# Lecture Notes: A Minibinder Against a TerB Family Protein

The target is a TerB family tellurite resistance protein from Gemmatimonadota.

Target sequence: MLDQLRRFIRHRRSVGVAAAPESPHDEIQLAATALLLDLAYADGEFTPDERAHIESALGRHFNLDEPCVNALLTIADRQRREAVDHFHFTRMLNQQLDVGQRVVLAEVMYGVILADGSVRDPESVLLRKLANLLDIAPGYLTEAGKRASEARQAL

Starting binder sequence: SGEADEAEELAEDFKEIVEDDGDGDAVEVLDAYLVFIRAFKAGASDEELMRELEKAKEAYEAYSSKHHNADAIGLELFYYVLADLLKARLNQ

This is the structural model for those sequences.
């Protein structure tokens, strides 16, 4: 954790003058990141491809540069390990996100399970559980999976 | 301890950066962090350190409720570094 803080501050000094765009609320960023990490760890393996997908999605959707994304991952990984269950994070997201934003989150979650080219049973089970907790209708979940598959093929 | 020394240096560096940006609210958070770090290095009691860490938490939360930027993420990461310093000491 101290190493990630050092990297954040050294980077911040090097960019010093650049105004970062306004980003989403920290609670939303952390809850979303915690769920993505839970999904990536669902089979006990967090692959480089899954990490790269999560980093790209966080940077793009939250307007965060690499040291900020790494800080966010570090904090969220700590919070998810201390959490009793997924309900804490999904409840927070349900209170803050509209249906469209939840569908975007589902698309990012599908991207995580597709990152190594195949869907694994533990990841698929957890994704369906998270979608239910996020109150995502099955039709929207199917559409999110289709969009995530199309986005991966475009890479 | 070497980790507390580095935390102090990093807090002073971050304070200089945000002060140069004119972010007085971030300076206030890092001043609260420095109060905790310096008390920790001086061998303050566990009870005093717990109180100062709670003040540090409140300061960062006040900042993050008002400001939605990358520095809020850095300040939160910093808070967890401070919490880990205290946790390690309480486990000795």
């Amino acid at each position: 954790m101290l190493d990630q803080l050092r990297r954040f501050i050294r980077h911040r000094r090097s960019v010093g003058v650049a105004a970062a765009p306004e980003s989403p609320h920290d609670e939303i960023q952390l809850a979303a990141t915690a769920l993505l990490l839970d999904l990536a760890y669902a089979d006990g393996e967090f692959t480089p491809d899954e990490r790269a997908h999560i980093e790209s999605a966080l940077g793009r959707h939250f307007n965060l540069d690499e040291p900020c994304v790494n800080a966010l991952l570090t904090i969220a990984d700590r919070q998810r390990r201390e959490a009793v269950d997924h309900f804490h994070f999904t409840r927070m997201l349900n209170q803050q996100l509209d249906v469209g934003q939840r569908v975007v989150l589902a698309e990012v979650m599908y991207g995580v399970i597709l990152a190594d080219g195949s869907v694994r049973d533990p990841e698929s089970v957890l994704l369906r559980k998270l979608a239910n907790l996020l109150d995502i209708a099955p039709g929207y979940l199917t559409e999110a999976g289709k969009r995530a598959s199309e986005a991966r093929q475009a890479l | 301890s070497g980790e507390a020394d580095e935390a102090e240096e990093l807090a002073e560096d971050f304070k200089e950066i945000v002060e140069d940006d004119g972010d007085g609210d971030a300076v206030e958070v890092l001043d609260a962090y420095l109060v905790f770090i310096r008390a920790f290095k001086a061998g303050a009691s566990d009870e005093e350190l717990m109180r100062e860490l709670e003040k540090a938490k409140e300061a960062y939360e006040a900042y993050s409720s008002k400001h939605h930027n990358a520095d809020a993420i850095g300040l939160e990461l910093f808070y967890y570094v401070l919490a880990d310093l205290l946790k390690a000491r309480l486990n000795q």

Every structure and every outcome below is computed by a structural model, not measured: plausible, but unverified.

## Helix 4 and the facing side of helix 1

Ile73 to Ala, when placed in the template (the best design so far, here the starting one), shifts predicted binding to the target strongly in the unfavorable direction. Binder Ile73, on helix 4, lies against target Leu64 and Ala71. Ala73 keeps only a marginal touch on target Ile75, and binder His68 and Phe78 each lose a neighbor too. The likely reason is lost hydrophobic contact from a much smaller side chain. The template stays as it was.

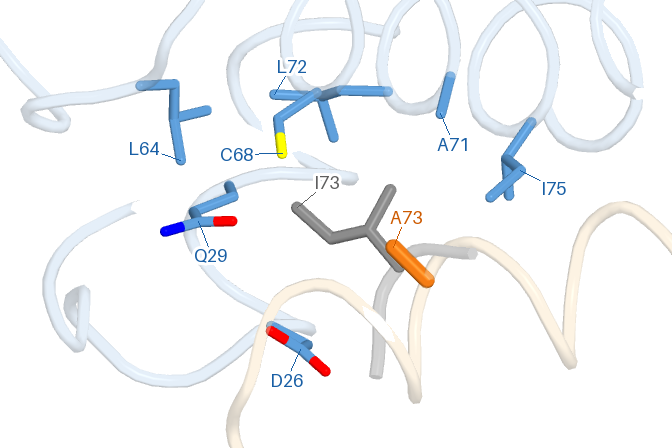
Close-up of Ile73 to Ala, old side chain gray and new one orange, with target residues including Leu64, Ala71 and Ile75 in blue. These views use one predicted model apiece and draw its polar contacts as dashes; some don't hold up in repeat predictions, and the text doesn't count them.

Relative to the template, Asp13 to Leu does not alter the predicted association with the target. Binder Asp13, on helix 1, forms a salt bridge with the target's own Arg13. Leu13 gives that up and rests against target Ile9 and Arg13 instead. Perhaps the new nonpolar contact makes up for the lost charge pair. The swap is not carried forward.

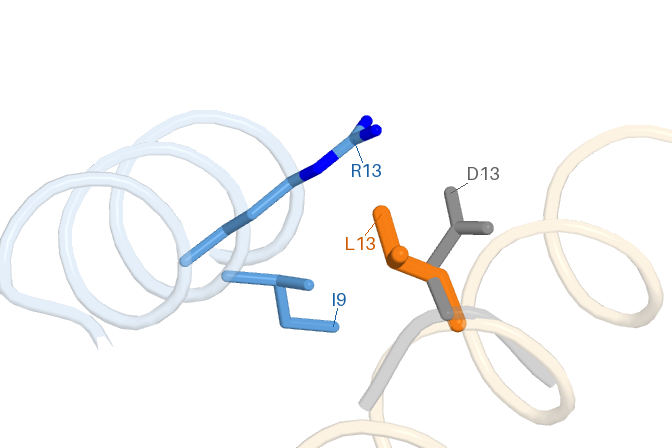
Close-up of Asp13 to Leu, with target residues Ile9 and Arg13 drawn.

Ala72 to Gly likely leaves complex formation unaffected, by the model's estimate. This helix 4 residue has only a slight brush with target Asp26, and Gly72 has the same. With so little contact at stake, a neutral result is unsurprising. The template is kept.

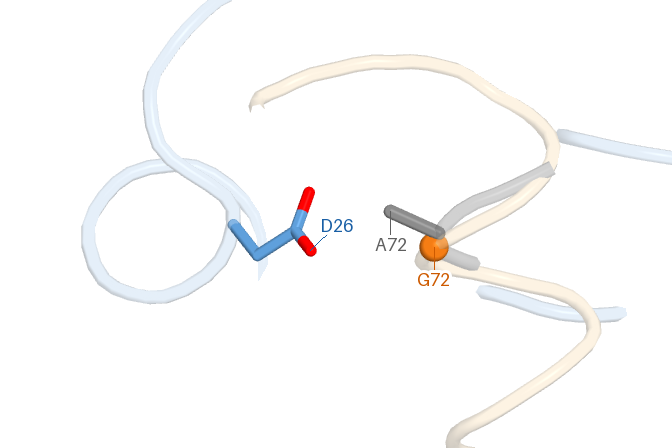
Close-up of Ala72 to Gly, with target residue Asp26 drawn.

With Ile73 to Arg in place, the binder is predicted to underperform the template. Arg73 is far from idle: it forms a salt bridge with target Asp26, hydrogen-bonds to Gln29 and touches Leu30 and Ile75. But the contacts of Ile73 with target Leu64 and Ala71 are gone, binder Phe14 loses target Phe8, and binder His68 moves from target His25 to Pro24. The new polar contacts apparently don't repay the lost nonpolar ones. The template stands.

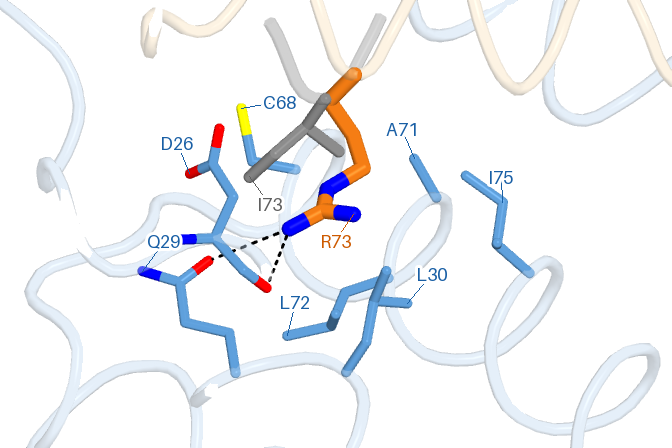
Close-up of Ile73 to Arg, with target residues including Asp26, Gln29, Leu30 and Ile75 drawn.

Introducing Leu10 to Met into the binder leaves its predicted affinity for the target unchanged. On helix 1, binder Leu10 sits against target Leu5, Arg6 and Ile9. Met10 holds all three and adds Leu2, while binder Phe78 loses its contact with Ile9. One nonpolar side chain replaces another of similar size, so little net change is reasonable. The template remains.

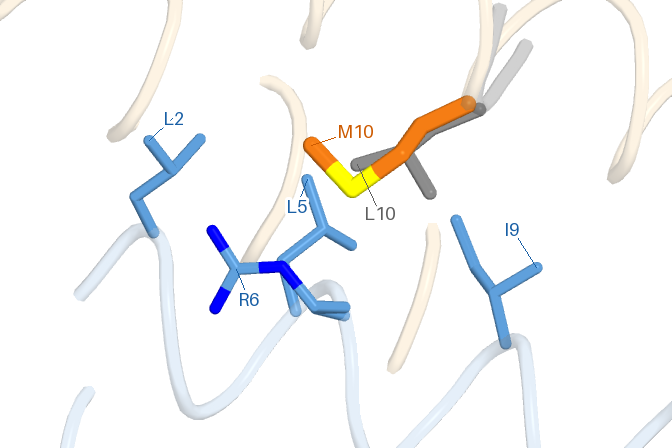
Close-up of Leu10 to Met, with target residues Leu2, Leu5, Arg6 and Ile9 drawn.

Asp84 to Asn, when placed in the template, is predicted to shift binding to the target unfavorably. Binder Asp84, further along helix 4, makes a salt bridge with target Arg78. Asn84 still reaches that arginine, but through a hydrogen bond between a neutral side chain and a charged one. Losing the negative charge probably costs attraction here. The swap is dropped.

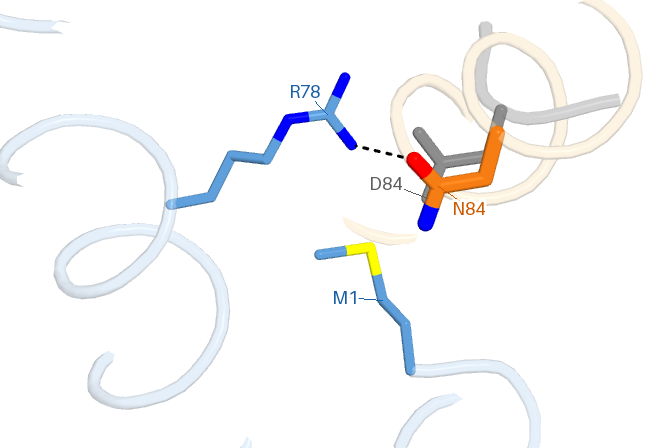
Close-up of Asp84 to Asn, with target residues Met1 and Arg78 drawn.

## Helix 4 beside target Asp26, and its hydrophobic face

Relative to the template, Glu76 to Lys strengthens the predicted association with the target. Binder Glu76, on helix 4, touches target Ile75 but also sits close to Asp26, another negative charge. Lys76 keeps Ile75 and adds Leu30. Removing the repulsion between like charges is the likeliest source of the gain. This mutant becomes the new template, so Lys76 is present from here on.

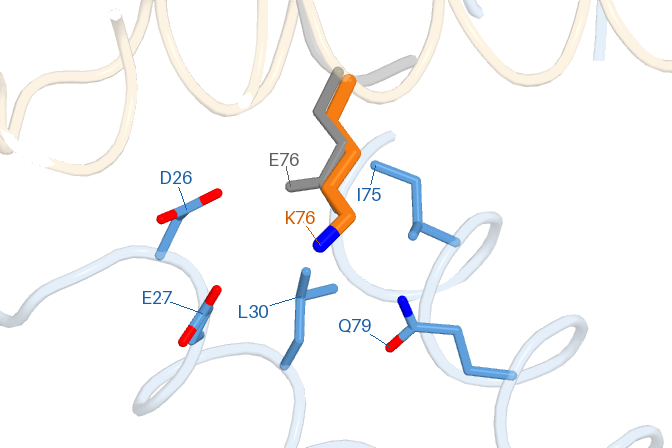
Close-up of Glu76 to Lys, with target residues including Asp26, Leu30 and Ile75 drawn.

Ile73 to Leu likely leaves complex formation unaffected, according to the model. Leu73 trades target Leu64 and Ala71 for Cys68, Leu72 and Ile75, so the set of neighbors changes but stays largely nonpolar. Compare this with the Ala and Arg mutants: the position seems to accept a change of shape as long as hydrophobic bulk remains. The template keeps Ile73.

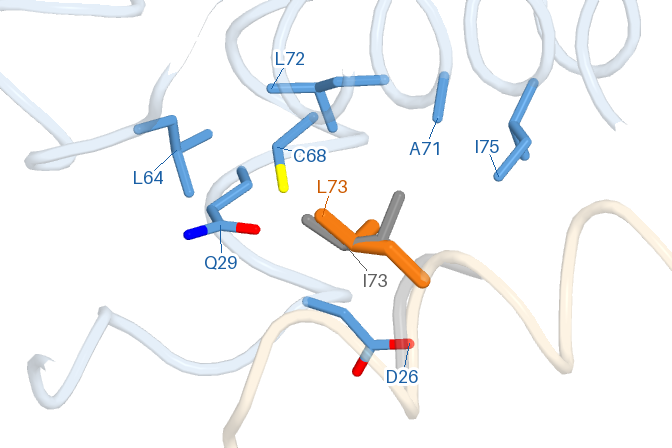
Close-up of Ile73 to Leu, with target residues including Leu64, Cys68, Leu72 and Ile75 drawn.

With Phe78 to Trp in place, the binder is expected to underperform the template. Both aromatic side chains, on helix 4, touch target Leu5 and Ile9, so the direct contacts look alike. The differences lie on helix 1, where binder Glu6 loses target Leu2 and Glu16 loses its salt bridge with target Arg13. The larger Trp may be disturbing the fit around it. The template is retained.

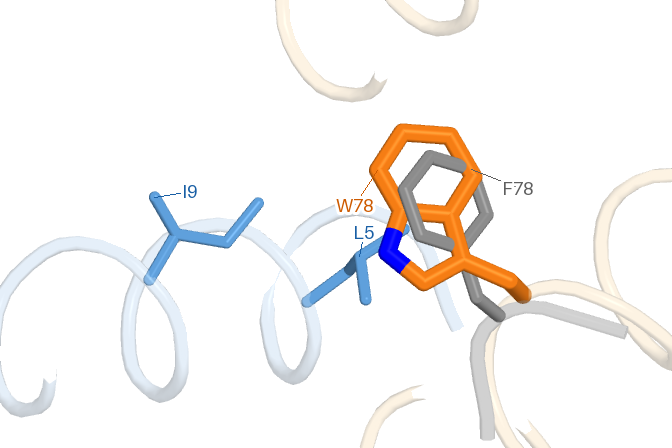
Close-up of Phe78 to Trp, with target residues Leu5 and Ile9 drawn.

Introducing Asp13 to Glu into the binder leaves its computed affinity for the target unchanged. Glu13 keeps the salt bridge with target Arg13 and, being longer, also touches Ile9. Since Leu was neutral here as well, this helix 1 position appears tolerant, with or without a negative charge. The template does not change.

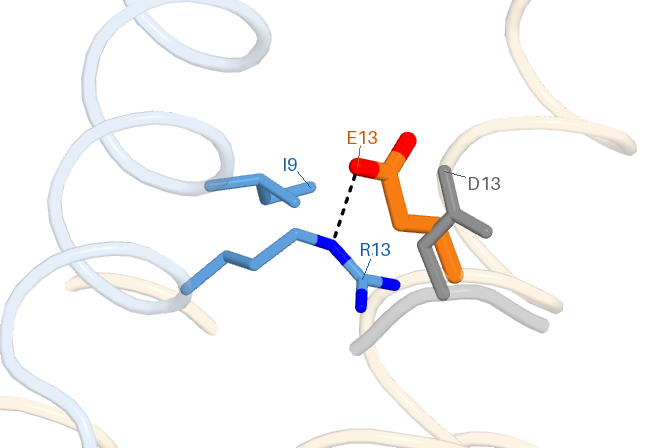
Close-up of Asp13 to Glu, with target residues Ile9 and Arg13 drawn.

## Helix 3, then the ends of the helix 1 and helix 4 contacts

Tyr60 to Ala, when placed in the template, is predicted to shift binding to the target favorably. That should surprise you: binder Tyr60, on helix 3, hydrogen-bonds to target Asp26, and Ala60 has no steady contact with the target at all. The only listed gain is binder Leu77 reaching target Met1. The contacts do not really explain the improvement. The mutant is nonetheless the new template, now carrying Ala60 and Lys76.

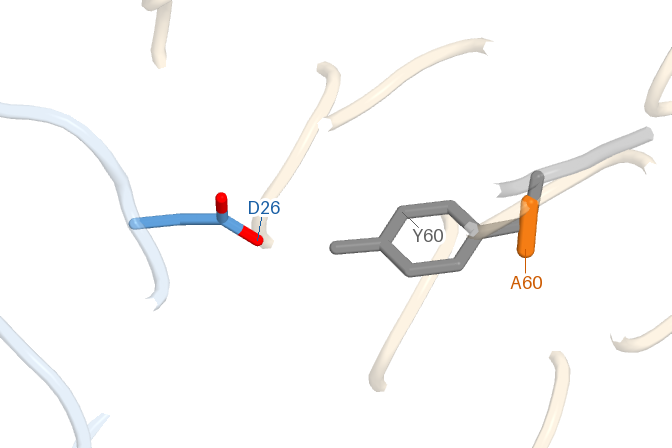
Close-up of Tyr60 to Ala, with target residue Asp26 drawn.

Relative to the template, Asp84 to Glu does not alter the modelled association with the target. Glu84 forms the same salt bridge with target Arg78 as Asp84 did. Set beside the weaker Asn mutant, this suggests that the negative charge matters more than the length of the side chain. Asp84 stays in the template.

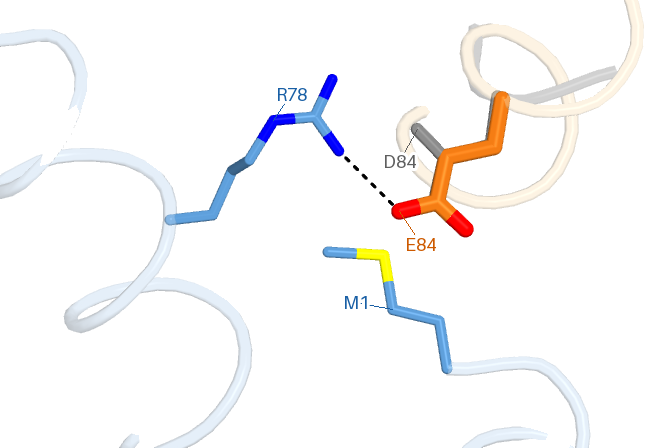
Close-up of Asp84 to Glu, with target residues Met1 and Arg78 drawn.

Leu10 to Gln likely leaves complex formation unaffected, as far as the model can tell. Gln10 keeps target Arg6 and Ile9 but loses Leu5. A polar side chain with a nonpolar stem can still cover part of this surface, which may be enough. With Met also neutral, position 10 looks forgiving. The template keeps Leu10.

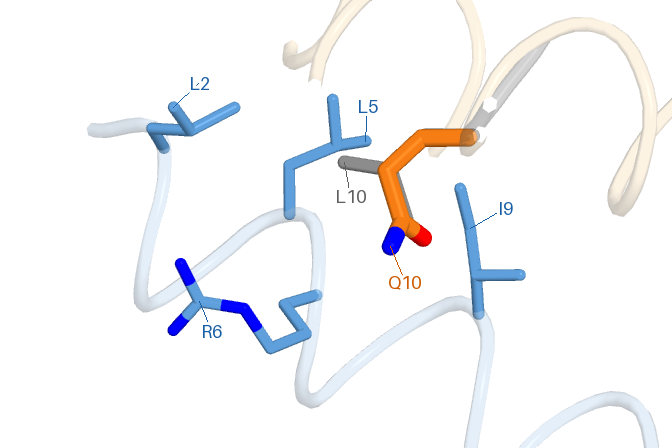
Close-up of Leu10 to Gln, with target residues Leu2, Leu5, Arg6 and Ile9 drawn.

## Back along helix 4 and helix 1

With Gly74 to Met in place, the binder is predicted to underperform the template. Gly74, on helix 4, only grazes target Leu5 and Phe8. Met74 gains contact with Phe8 and Ala71, yet its neighbors pay: binder Leu10 loses target Leu5, and both Ile73 and Leu77 lose Ala71. A large side chain probably crowds a spot where there was almost none. The swap is not adopted.

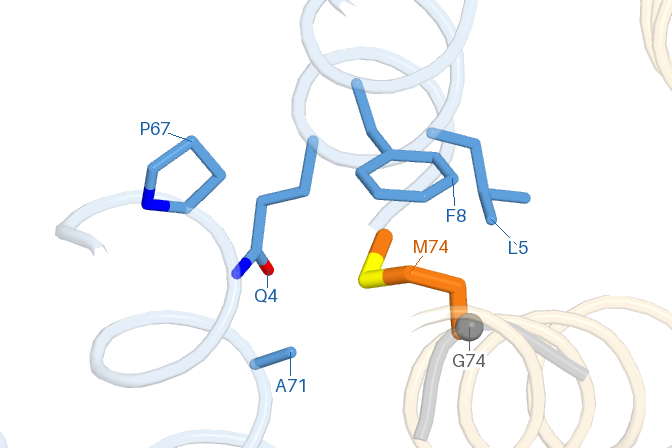
Close-up of Gly74 to Met, with target residues including Leu5, Phe8 and Ala71 drawn.

Introducing Ile17 to Ala into the binder leaves its predicted affinity for the target unchanged. Binder Ile17, on helix 1, touches target Arg12 and Arg13, while Ala17 touches only Arg12. Binder Asp13 and Phe14 pick up extra contact with Arg13 and Arg12 respectively, which may offset the loss. The template is unchanged.

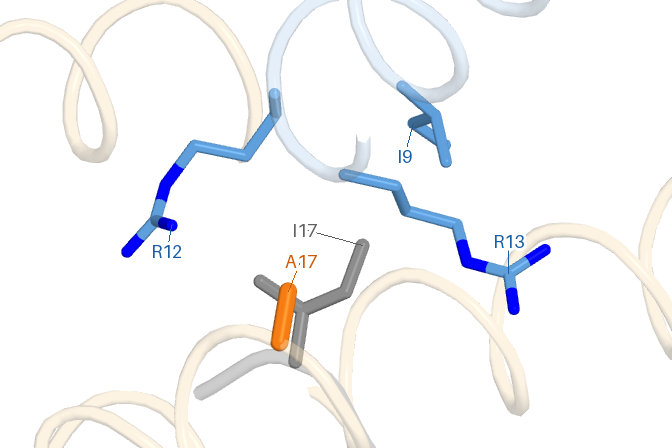
Close-up of Ile17 to Ala, with target residues Ile9, Arg12 and Arg13 drawn.

Glu3 to Trp, when placed in the template, is predicted to leave binding to the target where it was. Near the start of helix 1, both Glu3 and Trp3 touch target Leu2 and nothing else. The bulkier aromatic finds no additional partner, which fits the flat result. The template still has Glu3.

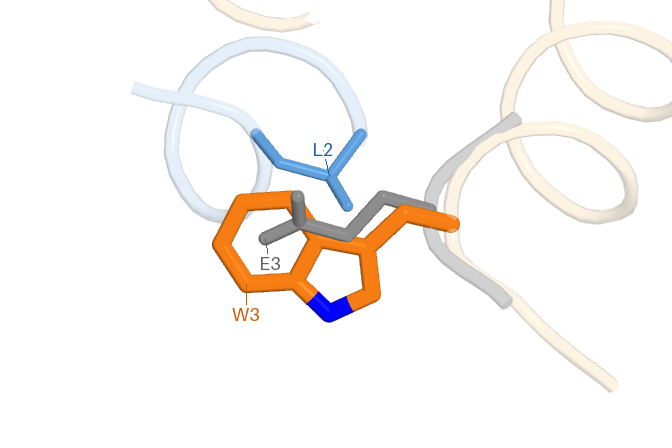
Close-up of Glu3 to Trp, with target residue Leu2 drawn.

Relative to the template, Ala70 to Thr strengthens the predicted association with the target. Ala70, at the beginning of helix 4, only skims target Phe8 and Cys68. Thr70 rests against Pro21 and Cys68, and its backbone hydrogen-bonds with the backbone of Pro21. On helix 1, binder Asp13 gains a backbone hydrogen bond to target Arg13, and Asp21 gains contact with Ala18 and Ala19. The fuller contact with the target's loop is a plausible reason. This mutant is carried forward.

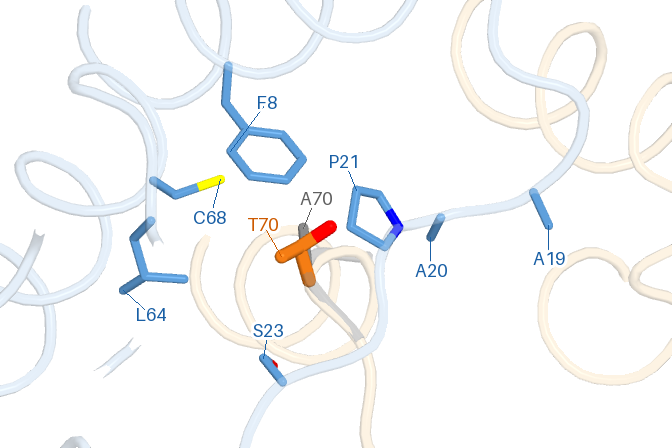
Close-up of Ala70 to Thr, with target residues including Phe8, Pro21 and Cys68 drawn.

## The finished interface

The last template is the best design overall. It combines Glu76 to Lys, Tyr60 to Ala and Ala70 to Thr, and is predicted to bind far better than the starting design. In its modelled complex, Lys76 also forms a salt bridge with target Asp26.

Final binder sequence: SGEADEAEELAEDFKEIVEDDGDGDAVEVLDAYLVFIRAFKAGASDEELMRELEKAKEAAEAYSSKHHNTDAIGLKLFYYVLADLLKARLNQ

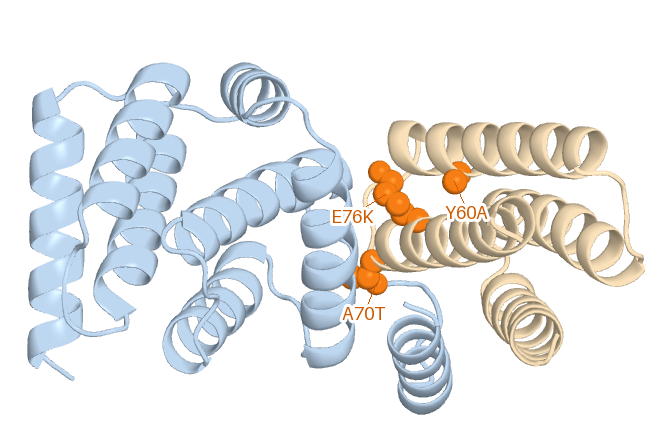
The whole final complex, target pale blue and binder pale orange, with the side chains that differ from the start shown as orange spheres.

## What this target wants from a binder

The predictions favor a helix 4 that carries most of the interface. Position 73 needs a sizable hydrophobic side chain: Ile and Leu serve equally, Arg is worse and Ala far worse. Position 78 prefers Phe to Trp, and position 74 does better with Gly than with Met, so avoid adding bulk on this closely fitted face.

Charge should complement the target. Position 84 wants a negative side chain, Asp or Glu, opposite target Arg78. Position 76 favors Lys over Glu near target Asp26. At position 70, Thr is preferred to Ala beside the Pro21 loop. Ala60 is favored over Tyr, though the reason remains unclear.

Helix 1 looks more forgiving. Positions 3, 10, 13 and 17 each accept the swaps tried there with no predicted change, as does position 72 on helix 4. These are places to vary for other purposes, rather than places to expect large gains.